# Side-chain swaps in a nanobody against a RelE/StbE family toxin

The target was an addiction module toxin of the RelE/StbE family from Spirosomataceae: MRIYTRGTLRTFWDHHPDARPALEFWHDAVEKNSFQNPNEVIRFFKNADTVGNSRIVFNITHNKYRLIAKFEYERQLVFVRFIGSHKEYDKITDIKNI

The starting binder was a nanobody (VHH): EVQLVESGGGLVQPGGSLTLSCAASGFTDGIIGMAWYRQAPGKKRELVAGVFFNGITFYMDSVKGRFTISRDNAKNSVYLQMNSLRAEDTAVYYCAAVYSSEEYGFTLYWGQGTLVTVSS

Predicted complex (target, then binder):
């Protein structure tokens, strides 16, 4: 699937270097796979959480960070909607529309 | 806890070959893939190659066609065959196990590293 954008991830890990190895691997995992539905994503990552409106939440680096991505399966596109600390994630009030 | 042991590093001439090995032991449930990262002096650690448990492999652009990653499914081991080595490949190579679980999220466990030196 194509990711919009790797630049969003790079900006984050430039300020949080401990997230870089995990986010690089996550990016390449999503880029190299052609997931057809949410169940395929969850089977591959084994613990990603669906939160509605085609968004999936990933815990990154021992639960230190959260990544929210919107998956458009028909177009094979993935949009990075949020990447931040666990604290910042907990302040989101309408996660399915972020 | 998972433990990772790398081996196979050493000194090699430009154009030479090396095979790196990494064995994972201990807790291996929840590992979804394995990868090699490298760190040259004064540089950031970078992803070199990886393999997912579904068999899909990936490589950084500068090593495509020269390096081959493979996995032994029975032994939780990963290998990096490095051919046509160049001075720019000189680095400490780290094996990583990519763990994904509800309790730990998506995270990496690291080996101690093995040094590869490419020098004439």

The site combined a helical surface of the target, bearing nonpolar P21, A22, F25, W26, A29, F44 and F45, with a polar border that included D28, K32, N33, K46 and N47. The target's strand and loop from N59 to N63 offered backbone hydrogen bonds.

All structures and effects on binding described here were computed, and none was measured. Each variant was compared with the reference, meaning the best design up to that point. Swaps always refer to the binder, and target residues are identified as such.

## 1. F58I and F106D

The pair F58I and F106D was predicted to be deleterious. In the reference, F58 of CDR2 lay against target F25, D28 and K32, while F106 of CDR3 sat among target A22, F25, W26, F45 and I60. The variant could not be placed reliably on the target. Burying aspartate among those nonpolar groups was a plausible cost, although neither swap was tested alone.

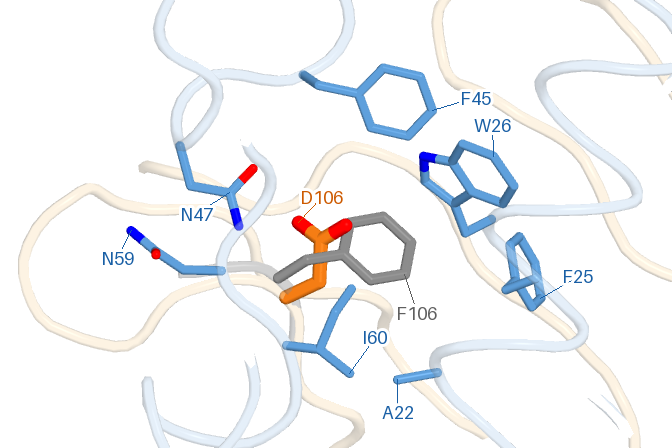
F106D near target A22, F25, W26, F45 and I60, with the old side chain gray, the new one orange and target residues blue. In every panel, a dashed line is a polar contact in that particular model; the text follows the consensus of the predictions, so the two can differ.

## 2. S100N

With S100N in CDR3, predicted affinity increased. Serine had hydrogen-bonded to target N47 and the backbone of target F45. Asparagine rested against both residues and bonded to their backbones, while its own backbone bonded to target N47. Its longer amide, both donor and acceptor, probably suited this polar edge better. Binder I32 also gained contact with target F25 and F45, and binder Y104 added a backbone bond with target N63. This variant became the reference.

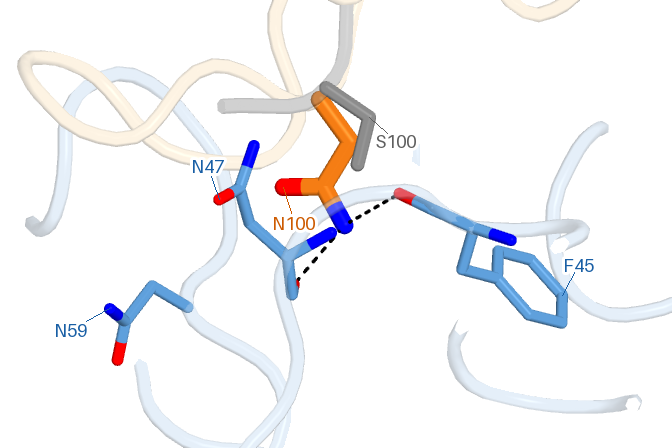
S100N beside target F45, N47 and N59.

## 3. I32P and V98A

Combining I32P with V98A reduced predicted binding. I32 of CDR1 had touched target F25, F45 and K46, but proline kept only the lysine contact. In CDR3, alanine still reached target F25, as valine had. Thinner coverage of the aromatic patch was a reasonable explanation, though binder K44 also came near the like-charged target R20.

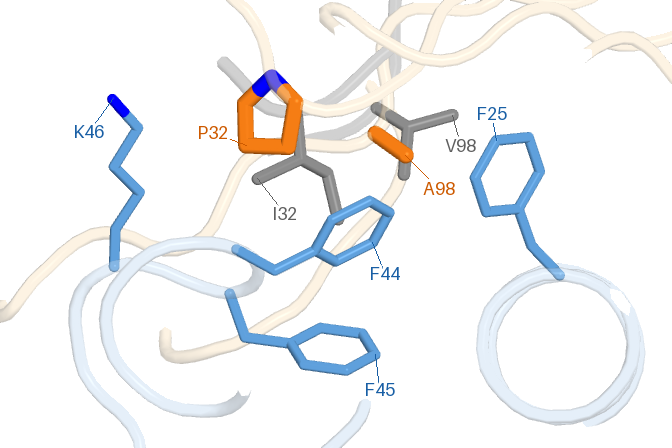
I32P and V98A with target F25, F44, F45 and K46.

## 4. A35F

The single swap A35F was predicted to be strongly deleterious. This CDR1 alanine had sat directly against target F25, and with phenylalanine no dependable model of the complex emerged. Where a methyl group already reached the target, there was probably no room for an added ring.

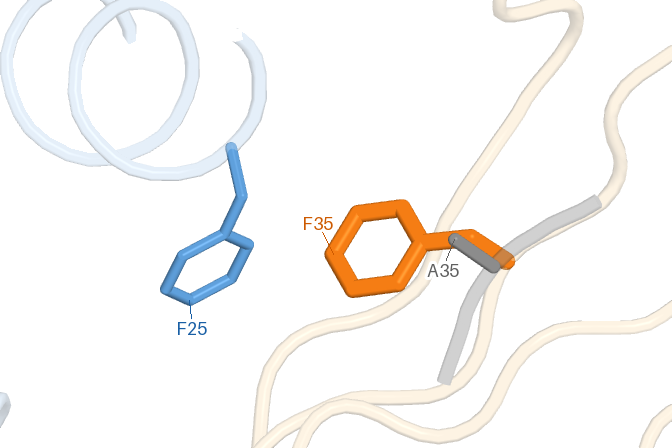
A35F next to target F25.

## 5. I32V

Predicted binding was essentially unchanged by I32V, and the reference was retained. Valine preserved the contacts with target F25 and F45 and exchanged target K46 for F44. A slightly smaller branched side chain apparently covered the aromatic patch about as well.

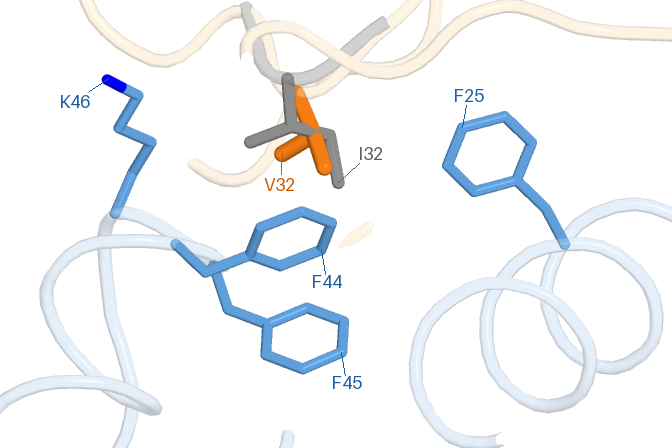
I32V among target F25, F44, F45 and K46.

## 6. I31L, F52Y, V98Y and E102Y

Predicted affinity decreased sharply with I31L, F52Y, V98Y and E102Y. Binder I31 and E102 had only grazed the target, whereas F52 had met target F25, A29, K32 and F44, and binder V98 had met target F25. The variant's placement was too uncertain to read new contacts. Tyrosine may have crowded position 52 or 98, but no single swap could be blamed.

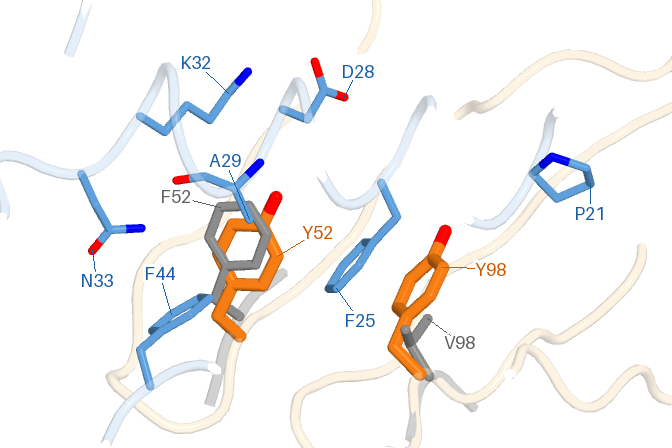
F52Y and V98Y with target residues including F25, A29, K32 and F44.

## 7. F58R and T107L

Together, F58R and T107L reduced predicted binding. Arginine formed a salt bridge with target D28 but gave up the ring's contact with target K32. In CDR3, leucine still touched target H62 but lacked the hydroxyl through which threonine had bonded to its backbone. Binder A35 and Y37 also lost their contacts with target F25 and P21, respectively. The new charge pair evidently did not outweigh the other changes.

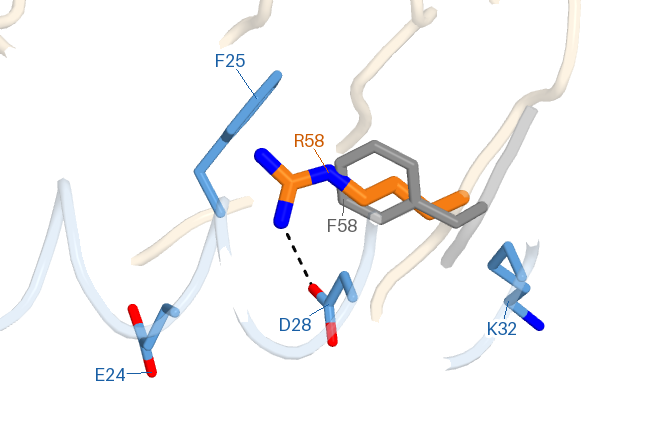
F58R near target E24, F25, D28 and K32.

## 8. N100T and Y104I

The CDR3 swaps N100T and Y104I were predicted to be deleterious. Threonine still hydrogen-bonded to target F45 and N47 but no longer to the N47 backbone. Isoleucine kept tyrosine's interactions with target H62 and lost the backbone bond with target N63, while binder I32 parted from target F45. The pair thus undid several contacts that had arrived with N100, a likely source of the decline.

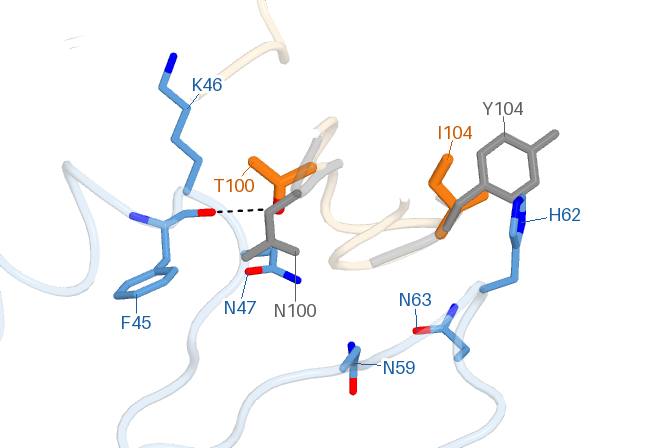
N100T and Y104I with target F45, K46, N47, H62 and N63.

## 9. I32L and F106L

Predicted binding improved with I32L and F106L, and both entered the reference. L32 touched the same target residues as isoleucine had. L106 stayed against target A22, W26 and I60 and kept its backbone bonds with target N59 and T61, but lost target F25 and F45. The contacts alone did not explain the gain; a smaller, more flexible side chain may have fitted position 106 more easily.

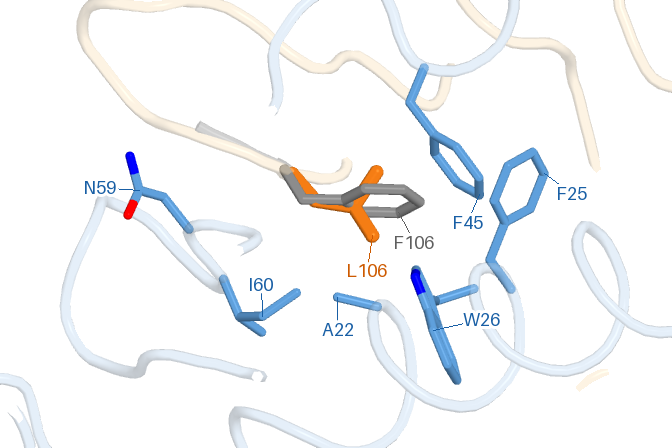
F106L among target A22, F25, W26, F45, N59 and I60.

## 10. L32I, F58Y, Y99S and E102R

The combination of L32I, F58Y, Y99S and E102R was predicted to be beneficial and became the reference. Position 32 returned to isoleucine with the same partners. Y58 kept target D28 but left target F25 and K32. In CDR3, position 99 had no steady contact before or after, and position 102 remained peripheral.

Elsewhere, binder N54 gained target F44 and binder L106 reached target F25, while framework residues Y37 and L47 lost contacts with target P21 and E24. These mixed changes singled out no swap as the cause.

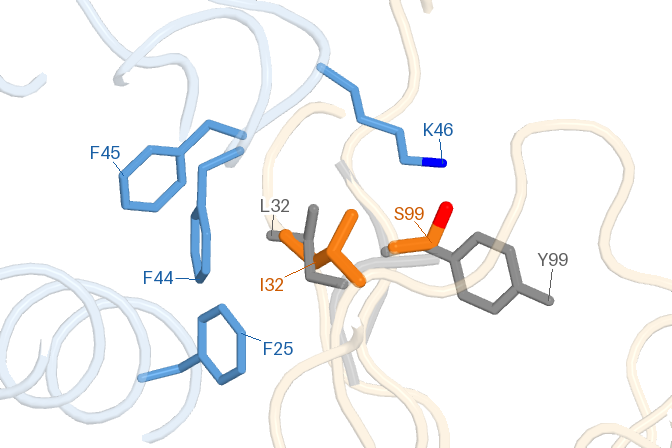
L32I and Y99S, shown with target F25, F44, F45 and K46.

## 11. F53S, N54V, Y104L and L106F

A large decrease in predicted affinity followed F53S, N54V, Y104L and L106F. In CDR2, S53 traded an aromatic contact with target F44 for a hydrogen bond to target K46. V54 touched target R43 and F44 but could not keep asparagine's bond to target N33. L104 preserved tyrosine's contacts, and F106 regained target F45. Binder F52 also withdrew from target D28 and K32, and binder T107 lost its bond to target H62. Disruption of CDR2 may have contributed, but its share was not isolated.

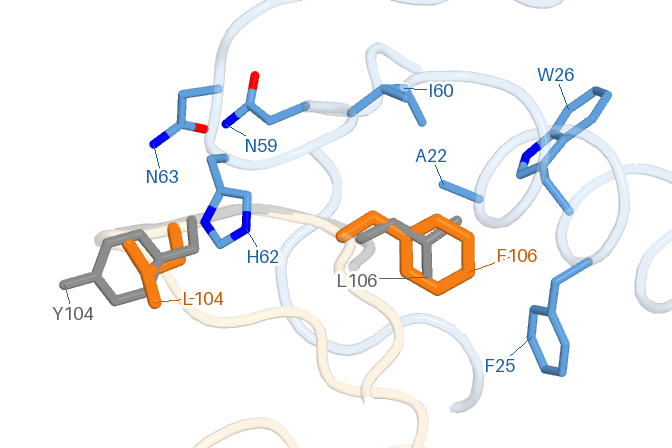
L106F and Y104L with target A22, F25, W26, I60, H62 and N63.

## 12. Y58F and N100S

Restoring two starting residues through Y58F and N100S greatly reduced predicted binding. F58 recovered target F25 and K32, and the framework contacts with target P21 and E24 returned. Serine, however, lost the bond to the backbone of target N47, and binder I32, F52 and N54 lost target F45, K32 and F44, respectively. The result agreed with the preference for asparagine in variant 2, though Y58F may also have mattered.

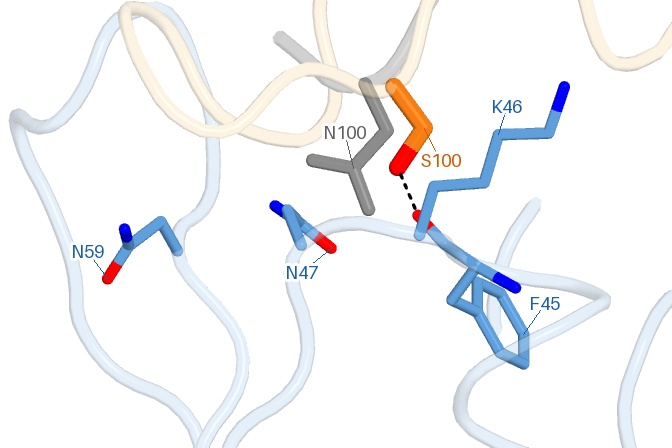
N100S beside target F45, K46, N47 and N59.

## 13. L108W

On its own, L108W was predicted to be strongly deleterious. This CDR3 leucine had rested on target P21 and A22, whereas tryptophan touched target P21 and F25. The bulky indole probably fitted less well against this part of the helix, so a larger hydrophobic surface brought no advantage.

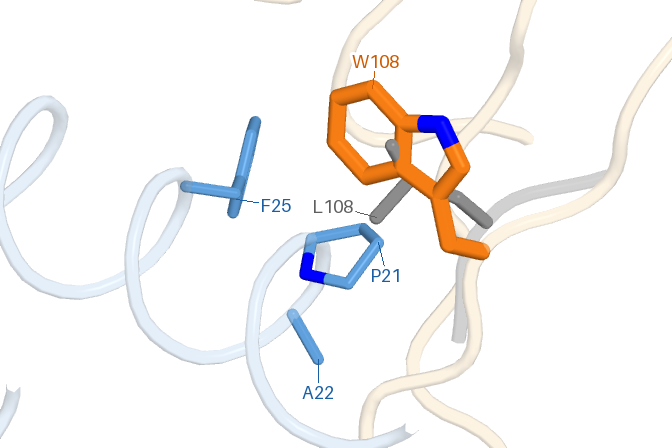
L108W near target P21, A22 and F25.

## 14. I32P, F53I, S99T and N100D

Predicted affinity decreased steeply for the variant carrying I32P, F53I, S99T and N100D. Proline kept target F25 but lost target F45 and K46, I53 lost target F44, and position 99 still made no steady contact. Aspartate hydrogen-bonded to target K46 and N47 but not to the backbone of target F45, consistent with a carboxylate lacking asparagine's donor group. Together, the swaps appeared to loosen the fit around target F44 and F45.

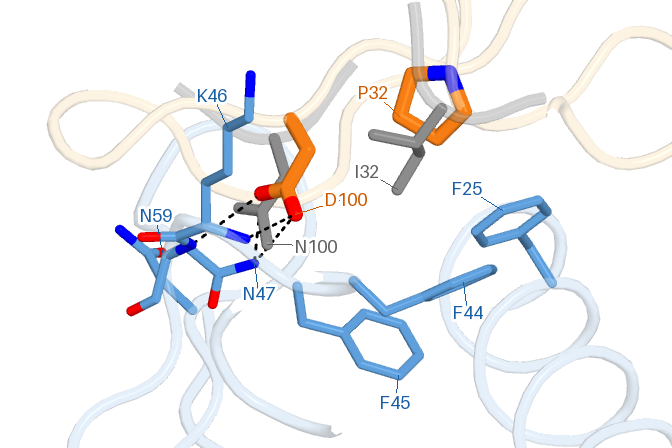
N100D and I32P with target F25, F44, F45, K46 and N47.

## 15. Y104F

The swap Y104F was predicted to be neutral and was not carried forward. Like tyrosine, phenylalanine lay against target H62 and made backbone bonds with target H62 and N63. The hydroxyl therefore seemed dispensable, and a new bond from the backbone of binder E103 to target N63 brought no clear gain.

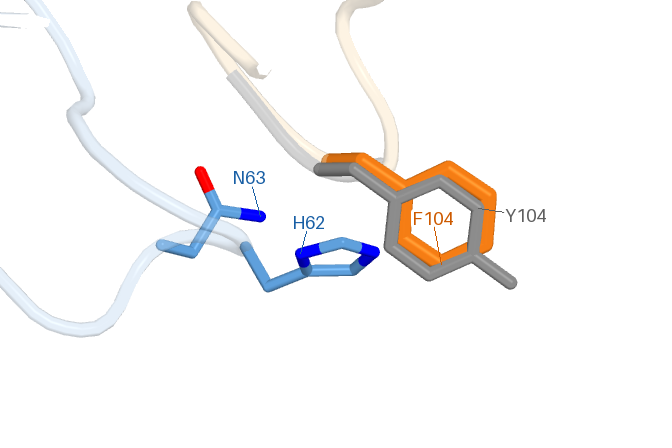
Y104F beside target H62 and N63.

## 16. G105D

Predicted binding was greatly reduced by G105D in CDR3. Glycine had only brushed target N59, while aspartate contacted target N59, H62 and N63 and added hydrogen bonds. Yet binder N100 lost its bond to target F45, and binder I32 and N54 lost target K46 and F44, respectively. Accommodating a charged side chain here may have shifted the loop at the expense of other interactions.

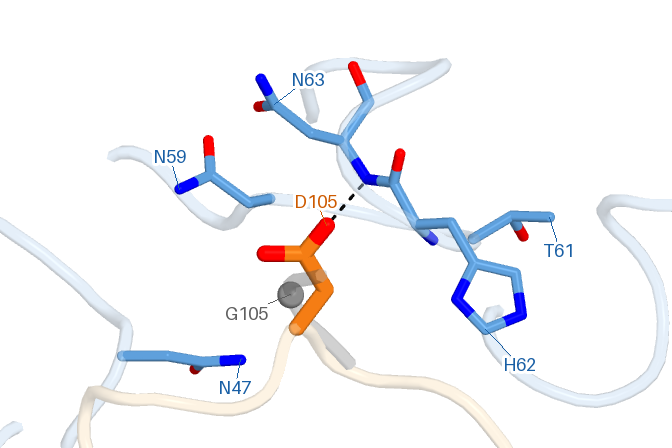
G105D among target N47, N59, T61, H62 and N63.

## 17. V98M, Y104L, L108W and Y109E

The set V98M, Y104L, L108W and Y109E was predicted to be deleterious. Methionine kept target F25 and reached target A22, which binder L106 lost. L104 retained tyrosine's contacts, and E109 lost a glancing contact with target H62. W108 again exchanged target A22 for F25, now also bonding to the backbone of target P21. The penalty was milder than for L108W alone, suggesting partial compensation by the accompanying swaps.

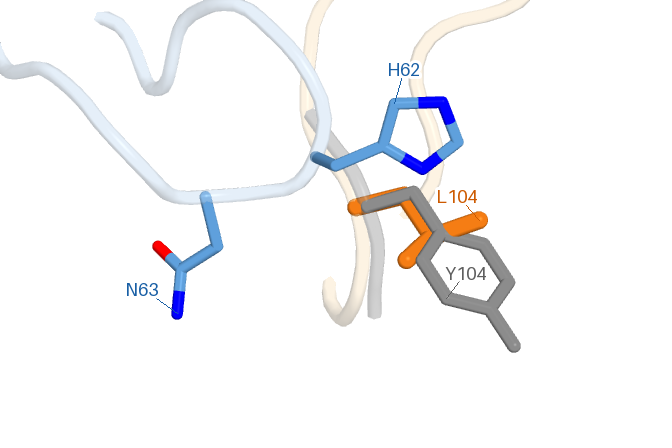
Y104L next to target H62 and N63.

## 18. F52L and S101A

With F52L and S101A, predicted affinity decreased. Leucine kept target F25, A29 and F44 but did not extend to target D28 and K32 as the ring had. Position 101 remained in marginal contact with target N47, and the bond from binder N100 to the backbone of target F45 gave way to one with target F44. The shorter reach at position 52 was a plausible cause, though it was not tested separately.

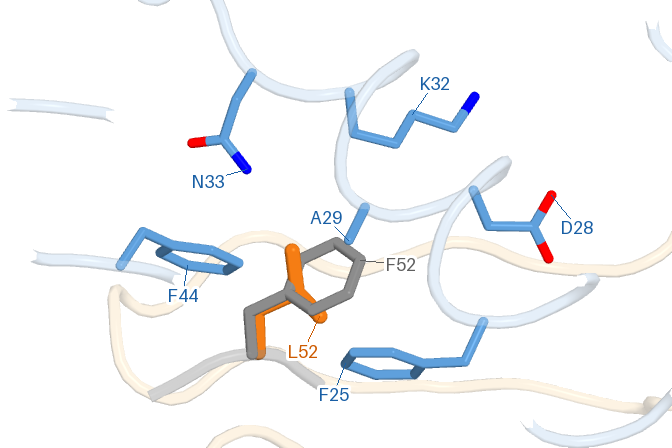
F52L among target F25, D28, A29, K32, N33 and F44.

## The final design and the target's preferences

Variant 10 was the best overall, with predicted binding greatly improved over the start. It differed from the start by F58Y, Y99S, S100N, E102R and F106L.

Its sequence was: EVQLVESGGGLVQPGGSLTLSCAASGFTDGIIGMAWYRQAPGKKRELVAGVFFNGITYYMDSVKGRFTISRDNAKNSVYLQMNSLRAEDTAVYYCAAVSNSREYGLTLYWGQGTLVTVSS

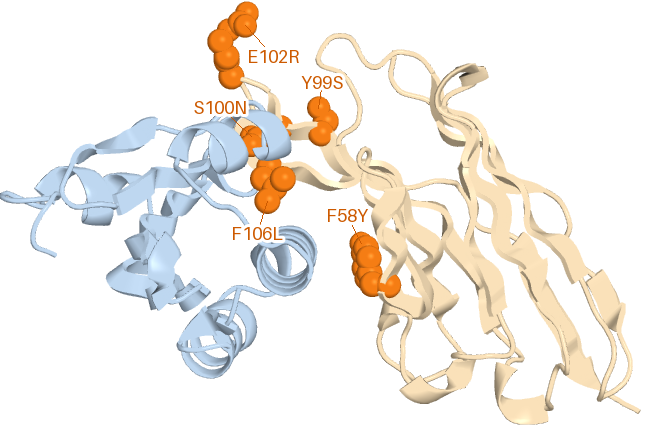
The final complex, with the target pale blue, the binder pale orange and side chains that differ from the start as orange spheres.

The predictions favored nonpolar side chains of matched size over the target's helices. Binder position 32 accepted isoleucine, valine or leucine against target F25 and F45, and aromatic F52 and F53 of the binder covered target F44. In CDR3, V98, L106 and L108 covered the surface formed by target P21, A22, F25 and W26. Leucine at 106, like Y58, S99 and R102, was favored only in combination with other swaps.

At the polar border, the predictions favored hydrogen bonds to the target's backbone. Asparagine at binder position 100, bonded to target F45 and N47, had the clearest support. Binder residues 104 to 107 ran along target N59 to N63, with glycine preferred at 105 and either tyrosine or phenylalanine serving at 104.

The clearest things to avoid were large rings at binder positions 35 and 108 and aspartate at 105. Proline at 32, aspartate at 100 or 106, and replacements of F52 or V98 appeared only in disfavored combinations. Overall, the predictions favored a close fit around target F25 with the backbone bonds intact, over new contacts that displaced existing ones.